The target is an HTH lysR-type domain-containing protein from Sphingomonas.

Target sequence: MDTERLRAFVALAEHGHFARAAHRLNITQPGLTKRIHALEAELGGALFDRQRQPAGVTPLGRLLLPQARRILSDIDALVDDARRAAAGEIGSLAIGFGL

Starting antibody Fv, with heavy chain (HC) and light chain (LC) each numbered sequentially: VH: EVQLVESGGGLVQPGGSLRLSCAASGFTISDYYIHWVRQAPGKGLEWVARIEPENGITNYADSVKGRFTISADTSKNTAYLQMNSLRAEDTAVYYCARSNEGTDSVGLDYWGQGTLVTVSS VL: DIQMTQSPSSLSASVGDRVTITCRASQDIDDLLAWYQQKPGKAPKLLIYSADTLQSGVPSRFSGSGSGTDFTLTISSLQPEDFATYYCQQGDMLPITFGQGTKVEIK

Predicted starting complex, target first:
Amino acid sequence: MDTERLRAFVALAEHGHFARAAHRLNITQPGLTKRIHALEAELGGALFDRQRQPAGVTPLGRLLLPQARRILSDIDALVDDARRAAAGEIGSLAIGFGL
Amino acid sequence: EVQLVESGGGLVQPGGSLRLSCAASGFTISDYYIHWVRQAPGKGLEWVARIEPENGITNYADSVKGRFTISADTSKNTAYLQMNSLRAEDTAVYYCARSNEGTDSVGLDYWGQGTLVTVSS
Amino acid sequence: DIQMTQSPSSLSASVGDRVTITCRASQDIDDLLAWYQQKPGKAPKLLIYSADTLQSGVPSRFSGSGSGTDFTLTISSLQPEDFATYYCQQGDMLPITFGQGTKVEIK
């Protein structure tokens, strides 16, 4: 499982429209579809009902969406922490505030 | 029956402006992406811009950002390319083309015959 | 940007020959690749989309294969009307990019 596929899932769930989600990710609509299909194949079930406008999230999609958001949030926080540590912020702050 | 017809090409001086039109028939442009692709004399194909007319979403090649504007008038079933601050390297045949509607299509299935833009002093 | 590299840049062939053209993407694009034919003074014509799917109205002597980064266009028995320039195009990411082209000439 990779972060591109998870970001595709979350973006489509948030926007409900392939064109808007694809634009947000700077990829094509077919590129978004392929990432969604690859994730669905890996997880063994559909995440979206594509016959609806906006695209409906399946019961499996609803189950996994909060977890996917948390994973991506944790990845983003890890990158942010690394960036702040390289700038000296976390090292100094850990003595003063413990963040 | 699907047809795209470009117009508006011609000779223009560097720094000038030109507006290209892409008149569509046999389909509704709001159901597709409309693209501009250009080809300099004796050269390969270069993608320029695209629009999704239903939502107004646009994307541009870096070489034309800030100078070119793609737009659509769905009531006229026509897309446009406004080209400003033209340079010699913008000299090309400009094609409009469509990509399939929806989420499953790759490729530009119908093209116009092109309109020549020459930027020369 | 995804770079698309075609091989060869040109080739000479006779009517009836099997012709193979390759296209390499600088990163994995799954099957999001199209092939075009262009004759002098004409617009490009879509031949193949999604790497291996023949466009309606295109003769069955054309076929496509590949996935990921390496793709092939094959003409099983070259016809006089097939002498043209061929382009691949990736449709995975923006900007949309084309290969530099392969010119197929009469030997």

Every structure and binding effect described here is computed rather than measured.

## Mutant 1: HC Ile57

Swapping HC isoleucine 57 to phenylalanine, in CDR-H2, gives a better predicted binder, which becomes the baseline. The starting antibody has no reliable modelled placement on the target, so there are no old contacts to compare. The new ring lies against target Ala19, Arg20 and His23, and its broad face probably covers this stretch of helix better than a branched isoleucine can.

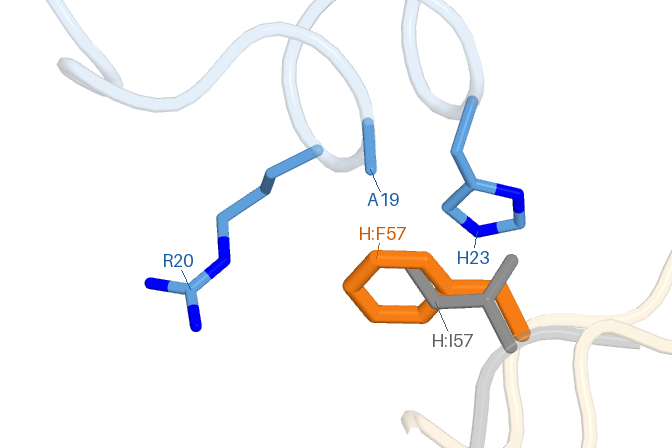
HC isoleucine 57 to phenylalanine, with the old side chain in gray, the new one in orange, and target Ala19, Arg20 and His23 in blue. The close-ups each come from a single predicted structure, whose polar contacts are dashed; a bond that most other predictions lack is treated as absent in the text.

## Mutant 2: LC Asp92

LC aspartate 92 to valine, in CDR-L3, scores far below the baseline and is dropped. The aspartate hydrogen-bonds to target Thr28 through its backbone and forms salt bridges with target Lys34 and Arg35. With valine, the antibody no longer docks convincingly. Putting a nonpolar group beside two positive charges is a plausible cause.

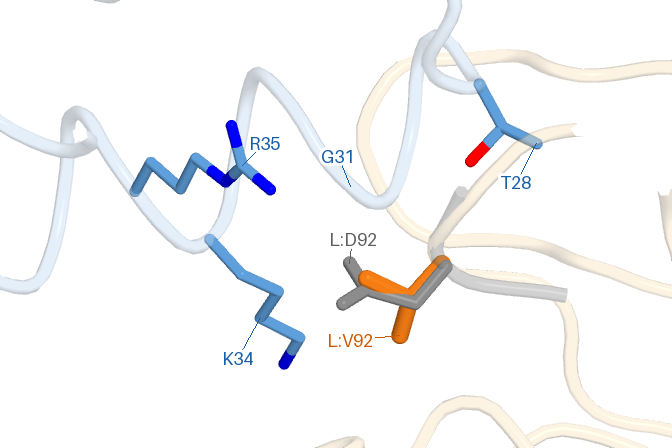
LC aspartate 92 to valine, with target Thr28, Gly31, Lys34 and Arg35.

## Mutant 3: HC Arg50

Changing HC arginine 50 to lysine, in CDR-H2, is predicted to be tolerated, without a gain. The arginine only grazes target Ile27 and Thr28, and lysine makes no lasting contact. The swap preserves the charge and apparently gives up little. The baseline keeps arginine.

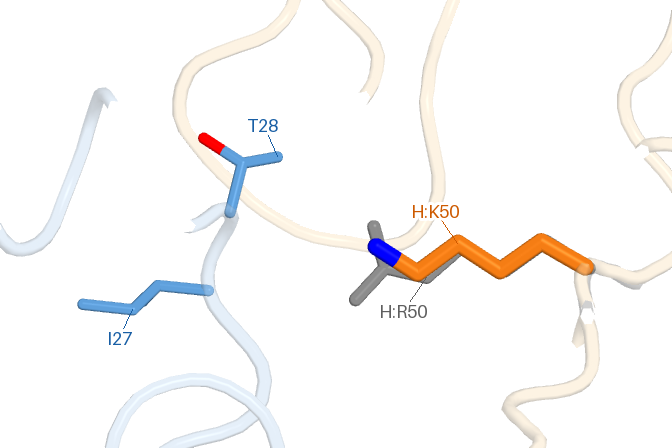
HC arginine 50 to lysine, with target Ile27 and Thr28.

## Mutant 4: LC Asp92

With LC aspartate 92 to tyrosine, the modelled interaction gets much weaker, so aspartate stays. As with valine, there is no trustworthy placement to inspect. Tyrosine offers a hydroxyl, but it cannot replace the salt bridges to target Lys34 and Arg35, and its bulk may also disturb the backbone bonds to target Thr28.

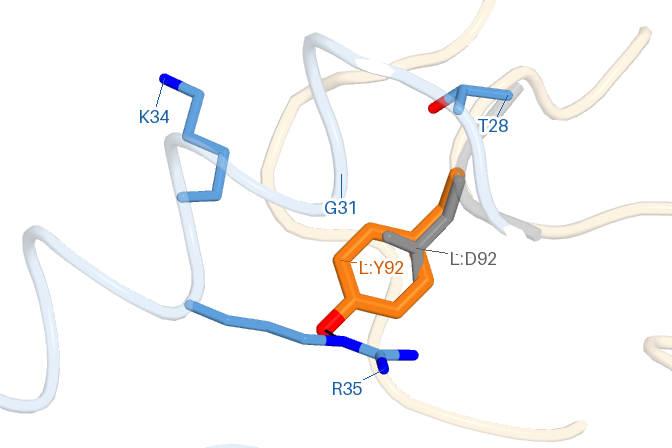
LC aspartate 92 to tyrosine, with target Thr28, Gly31, Lys34 and Arg35.

## Mutant 5: LC Asp28

In CDR-L1, LC aspartate 28 to threonine scores level with the baseline and is not kept. The aspartate's backbone hydrogen-bonds to target Lys34, whereas threonine has no persistent contact. A bond from HC Asn59 to target Asn26 also goes, suggesting that neither bond contributes much.

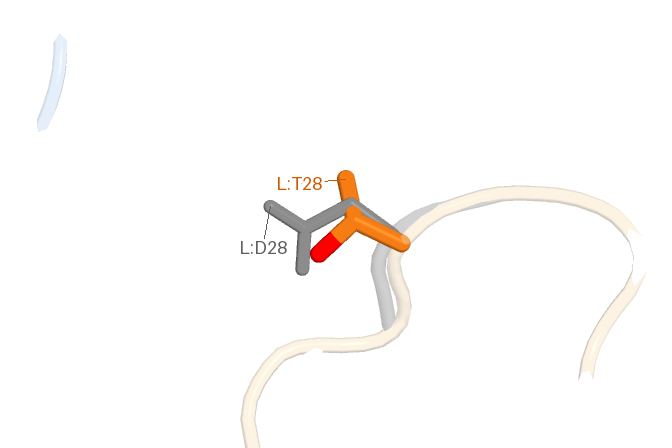
LC aspartate 28 to threonine, with no target residue near enough to draw.

## Mutant 6: HC Glu52

HC glutamate 52 to valine, in CDR-H2, leaves predicted binding about the same, and glutamate remains. Its glancing contacts with target Ala19 and Gln29 disappear with valine. In CDR-H3, HC Asp104 gains packing against target Thr28 and Pro30 and a hydrogen bond to the backbone of target Gln29, while HC Val106 leaves that proline. These changes may roughly cancel.

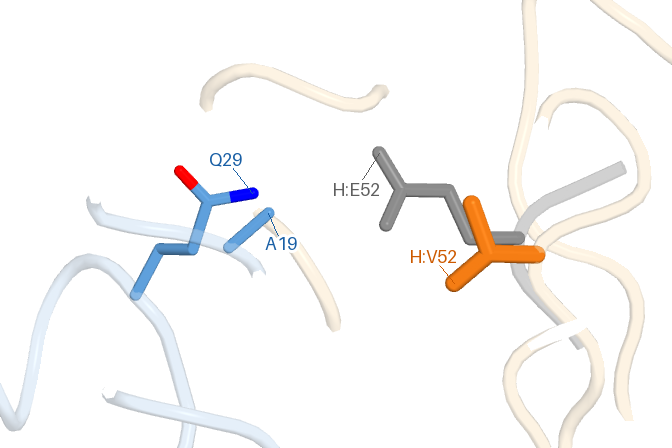
HC glutamate 52 to valine, with target Ala19 and Gln29.

## Mutant 7: HC Asn55

The swap of HC asparagine 55 to glutamate, also in CDR-H2, is predicted to be advantageous and joins the baseline. Asparagine brushes target Ala19, while glutamate brushes target His17, and HC Asn59 gains a hydrogen bond to target His23. A negative charge may suit the neighbourhood of target Arg20, but no salt bridge appears in this model, and the direct contacts hardly explain the gain.

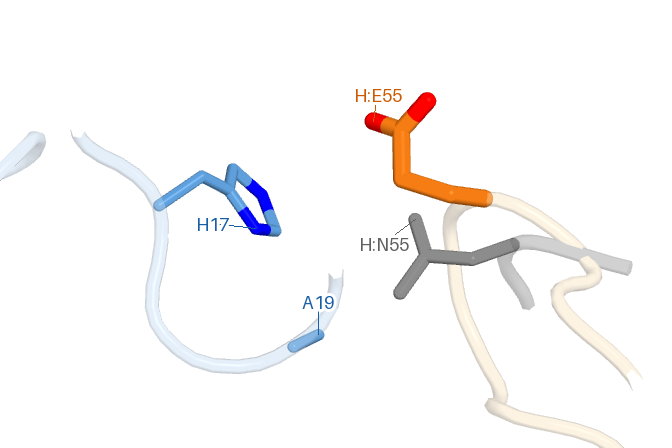
HC asparagine 55 to glutamate, with target His17 and Ala19.

## Mutant 8: HC Glu101, LC Gly91 and LC Asp92

This mutant combines HC glutamate 101 to arginine in CDR-H3 with LC glycine 91 to tyrosine and LC aspartate 92 to histidine in CDR-L3. It is a poorer predicted binder, and all three swaps are discarded.

HC Arg101 skims target Gln29, as the glutamate does. Both LC positions keep their backbone bonds to target Thr28, with the tyrosine now resting on target Pro30 and the histidine on target Gly31. The aspartate's salt bridges are gone, although LC Asp31 picks up target Lys34. HC Thr103 and Ser105 gain packing, while hydrogen bonds are lost from HC Arg50 to target Ile27 and from HC Thr58 and Asn59 to target His23.

Making the antibody more positive near a basic patch could be the cost, but no single swap can be blamed. The complex does still form in the model, so LC Asp92 is not indispensable for docking.

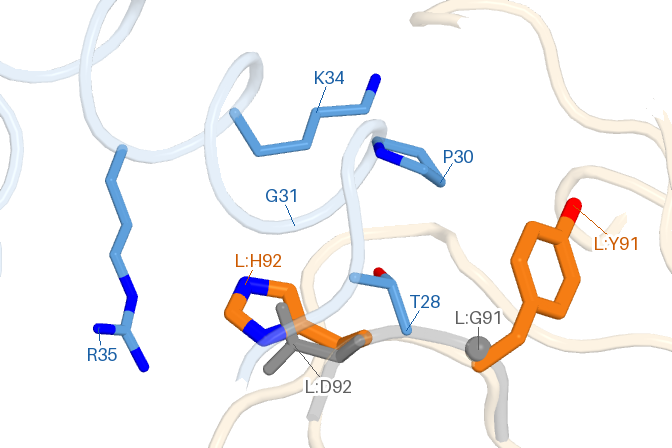
LC aspartate 92 to histidine and LC glycine 91 to tyrosine, with target Thr28, Pro30, Gly31, Lys34 and Arg35.

## Mutant 9: HC Gly102 and LC Ile96

Pairing HC glycine 102 to asparagine with LC isoleucine 96 to leucine makes the modelled interaction stronger, and both carry forward. In CDR-H3, asparagine touches target Gln29 as lightly as glycine does. In CDR-L3, leucine just reaches target Thr28, where isoleucine has no stable contact. HC Asn59 also gains a bond to the backbone of target His23. These small changes give no clear explanation, and neither swap can take the credit alone.

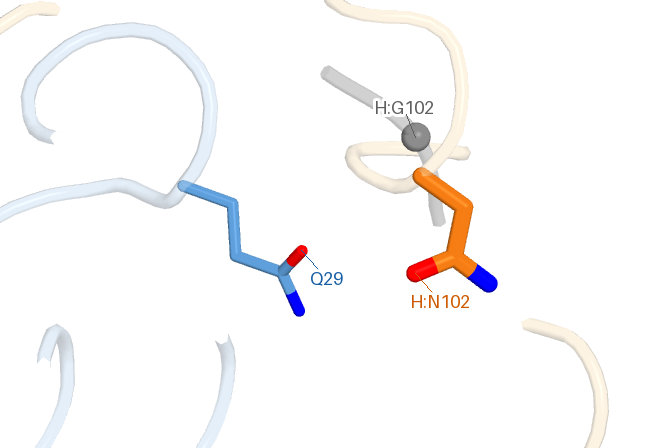
HC glycine 102 to asparagine, with target Gln29.

## Mutant 10: HC Ser99, HC Val106 and LC Leu94

Here HC serine 99 to aspartate and HC valine 106 to isoleucine, in CDR-H3, accompany LC leucine 94 to isoleucine, in CDR-L3. Together they score above the baseline and replace it.

HC position 99 has no regular contact either way. The larger HC Ile106 reaches target Thr28 as well as Pro30, which valine already covers. LC Ile94 keeps the backbone-to-backbone bond and packing with target Asn26, but loses leucine's other bond to that residue and its packing on target Ile27.

Elsewhere, HC Glu55 now forms a salt bridge with target Arg20, HC Glu52 settles against target Ala19, and the HC Thr103 backbone bonds to target Thr33. In exchange, HC Tyr33 stops packing against target Gln29, and HC Arg50 and Thr58 lose hydrogen bonds. The gain may reflect this wider resettling, and cannot be assigned to one swap.

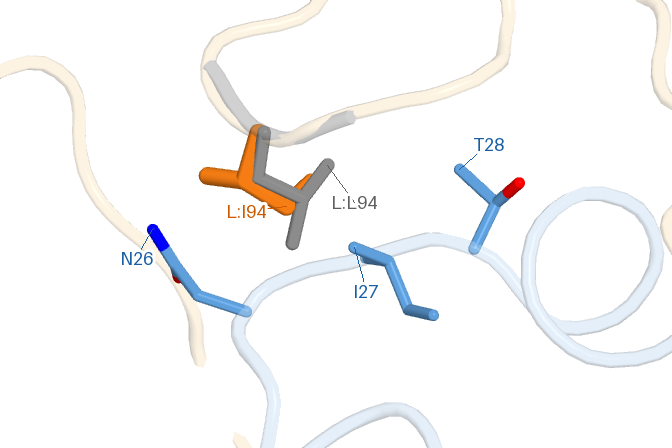
LC leucine 94 to isoleucine, with target Asn26, Ile27 and Thr28.

## Mutant 11: HC Thr58

HC threonine 58 to glutamine, in CDR-H2, is predicted to be neutral and is left out. Both residues sit at the fringe of target His23, so the longer side chain seems to add little. A hydrogen bond from HC Asn59 to that histidine returns without evident benefit.

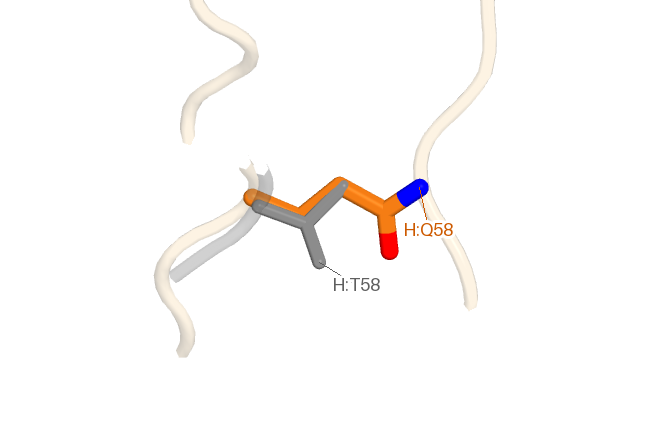
HC threonine 58 to glutamine, with no target residue within drawing range.

## Mutant 12: HC Glu101

Taking HC glutamate 101 to glycine is predicted to be damaging, so the baseline stands. By now this CDR-H3 glutamate hydrogen-bonds to the backbone of target Gln29 and packs against that residue and target Pro30. Glycine keeps none of this. HC Thr103 also loses target Phe18 and Arg50, and HC Asp104 loses its salt bridge to the same arginine. The glutamate probably helps hold the loop in place, which a flexible glycine would do poorly.

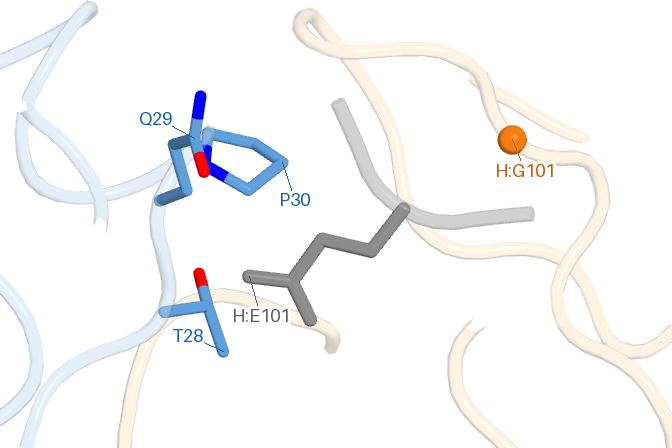
HC glutamate 101 to glycine, with target Thr28, Gln29 and Pro30.

## Mutant 13: LC Leu32

LC leucine 32 to phenylalanine, in CDR-L1, yields a far poorer predicted binder and is rejected. Leucine rests on target Pro30, and the ring extends that contact to target Gly31 and Lys34. However, HC Thr103 loses its hold on target Phe18, Thr33 and Arg50. The extra bulk may push the target away from CDR-H3, costing more than the local packing brings.

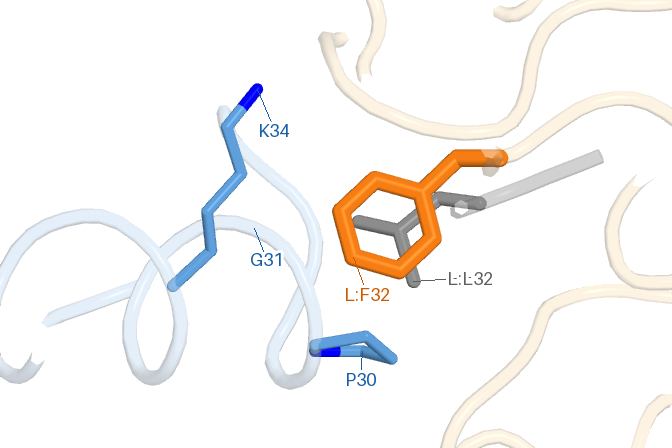
LC leucine 32 to phenylalanine, with target Pro30, Gly31 and Lys34.

## Mutant 14: HC Ile106

After HC isoleucine 106 to asparagine, the modelled interaction is essentially unchanged, and isoleucine is retained. Asparagine still meets target Pro30 but gives up target Thr28, while LC Ile94 gains a backbone bond to target Asn26. This CDR-H3 position does not seem to require a hydrophobic side chain.

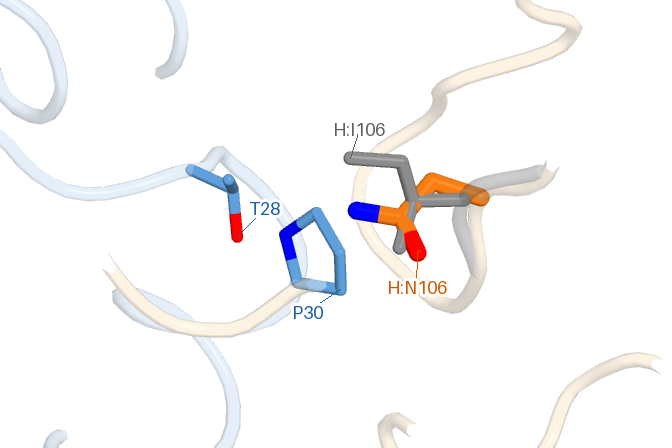
HC isoleucine 106 to asparagine, with target Thr28 and Pro30.

## Mutant 15: LC Leu32

The mutant with LC leucine 32 to glutamine scores far below the baseline, so leucine stays. Packing on target Pro30 gives way to faint contact with it and target Lys34, and HC Glu101 loses its grip on target Gln29 and Pro30. A polar amide is probably a poor partner for the proline ring. As with phenylalanine, a change here also costs CDR-H3 contacts.

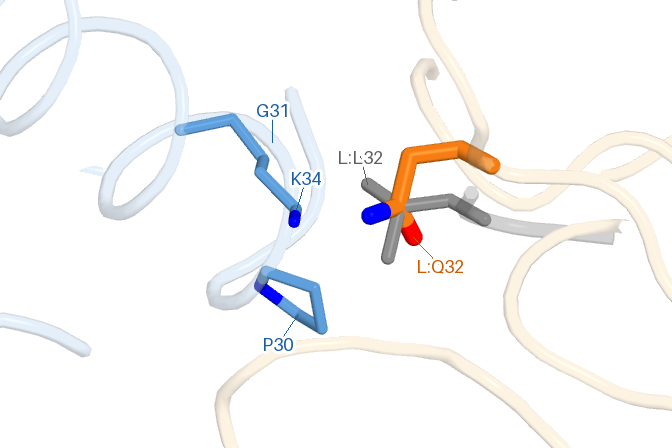
LC leucine 32 to glutamine, with target Pro30, Gly31 and Lys34.

## What the predictions favor

The best design is mutant 10, a far better predicted binder than the start, with a confidently modelled interface. It carries HC Glu55, Phe57, Asp99, Asn102 and Ile106, plus LC Ile94 and Leu96.

Final sequence: VH: EVQLVESGGGLVQPGGSLRLSCAASGFTISDYYIHWVRQAPGKGLEWVARIEPEEGFTNYADSVKGRFTISADTSKNTAYLQMNSLRAEDTAVYYCARDNENTDSIGLDYWGQGTLVTVSS VL: DIQMTQSPSSLSASVGDRVTITCRASQDIDDLLAWYQQKPGKAPKLLIYSADTLQSGVPSRFSGSGSGTDFTLTISSLQPEDFATYYCQQGDMIPLTFGQGTKVEIK

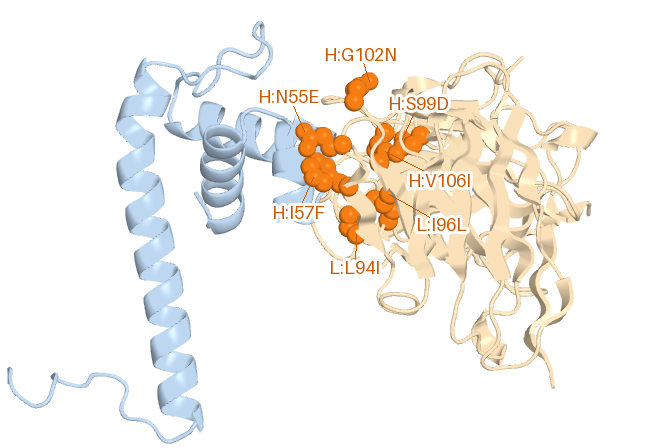
The final complex, with the target in pale blue, the antibody in pale orange, and side chains that differ from the start as orange spheres.

The predictions favor an aromatic ring at HC 57 against target Ala19, Arg20 and His23, with a glutamate at HC 55 to meet that arginine. Around target Gln29 and Pro30, they favor a medium-sized aliphatic residue at LC 32 and glutamate at HC 101, both of which appear to support the wider CDR-H3 contacts. The backbone of LC 91, 92 and 94 engages target Thr28 and Asn26, and the preferred residue at LC 92 is aspartate, paired with target Arg35.

HC 50, 52, 58 and 106 and LC 28 each tolerate the alternative tried. The swaps to avoid are valine or tyrosine at LC 92, a bulky aromatic or polar residue at LC 32, and glycine at HC 101.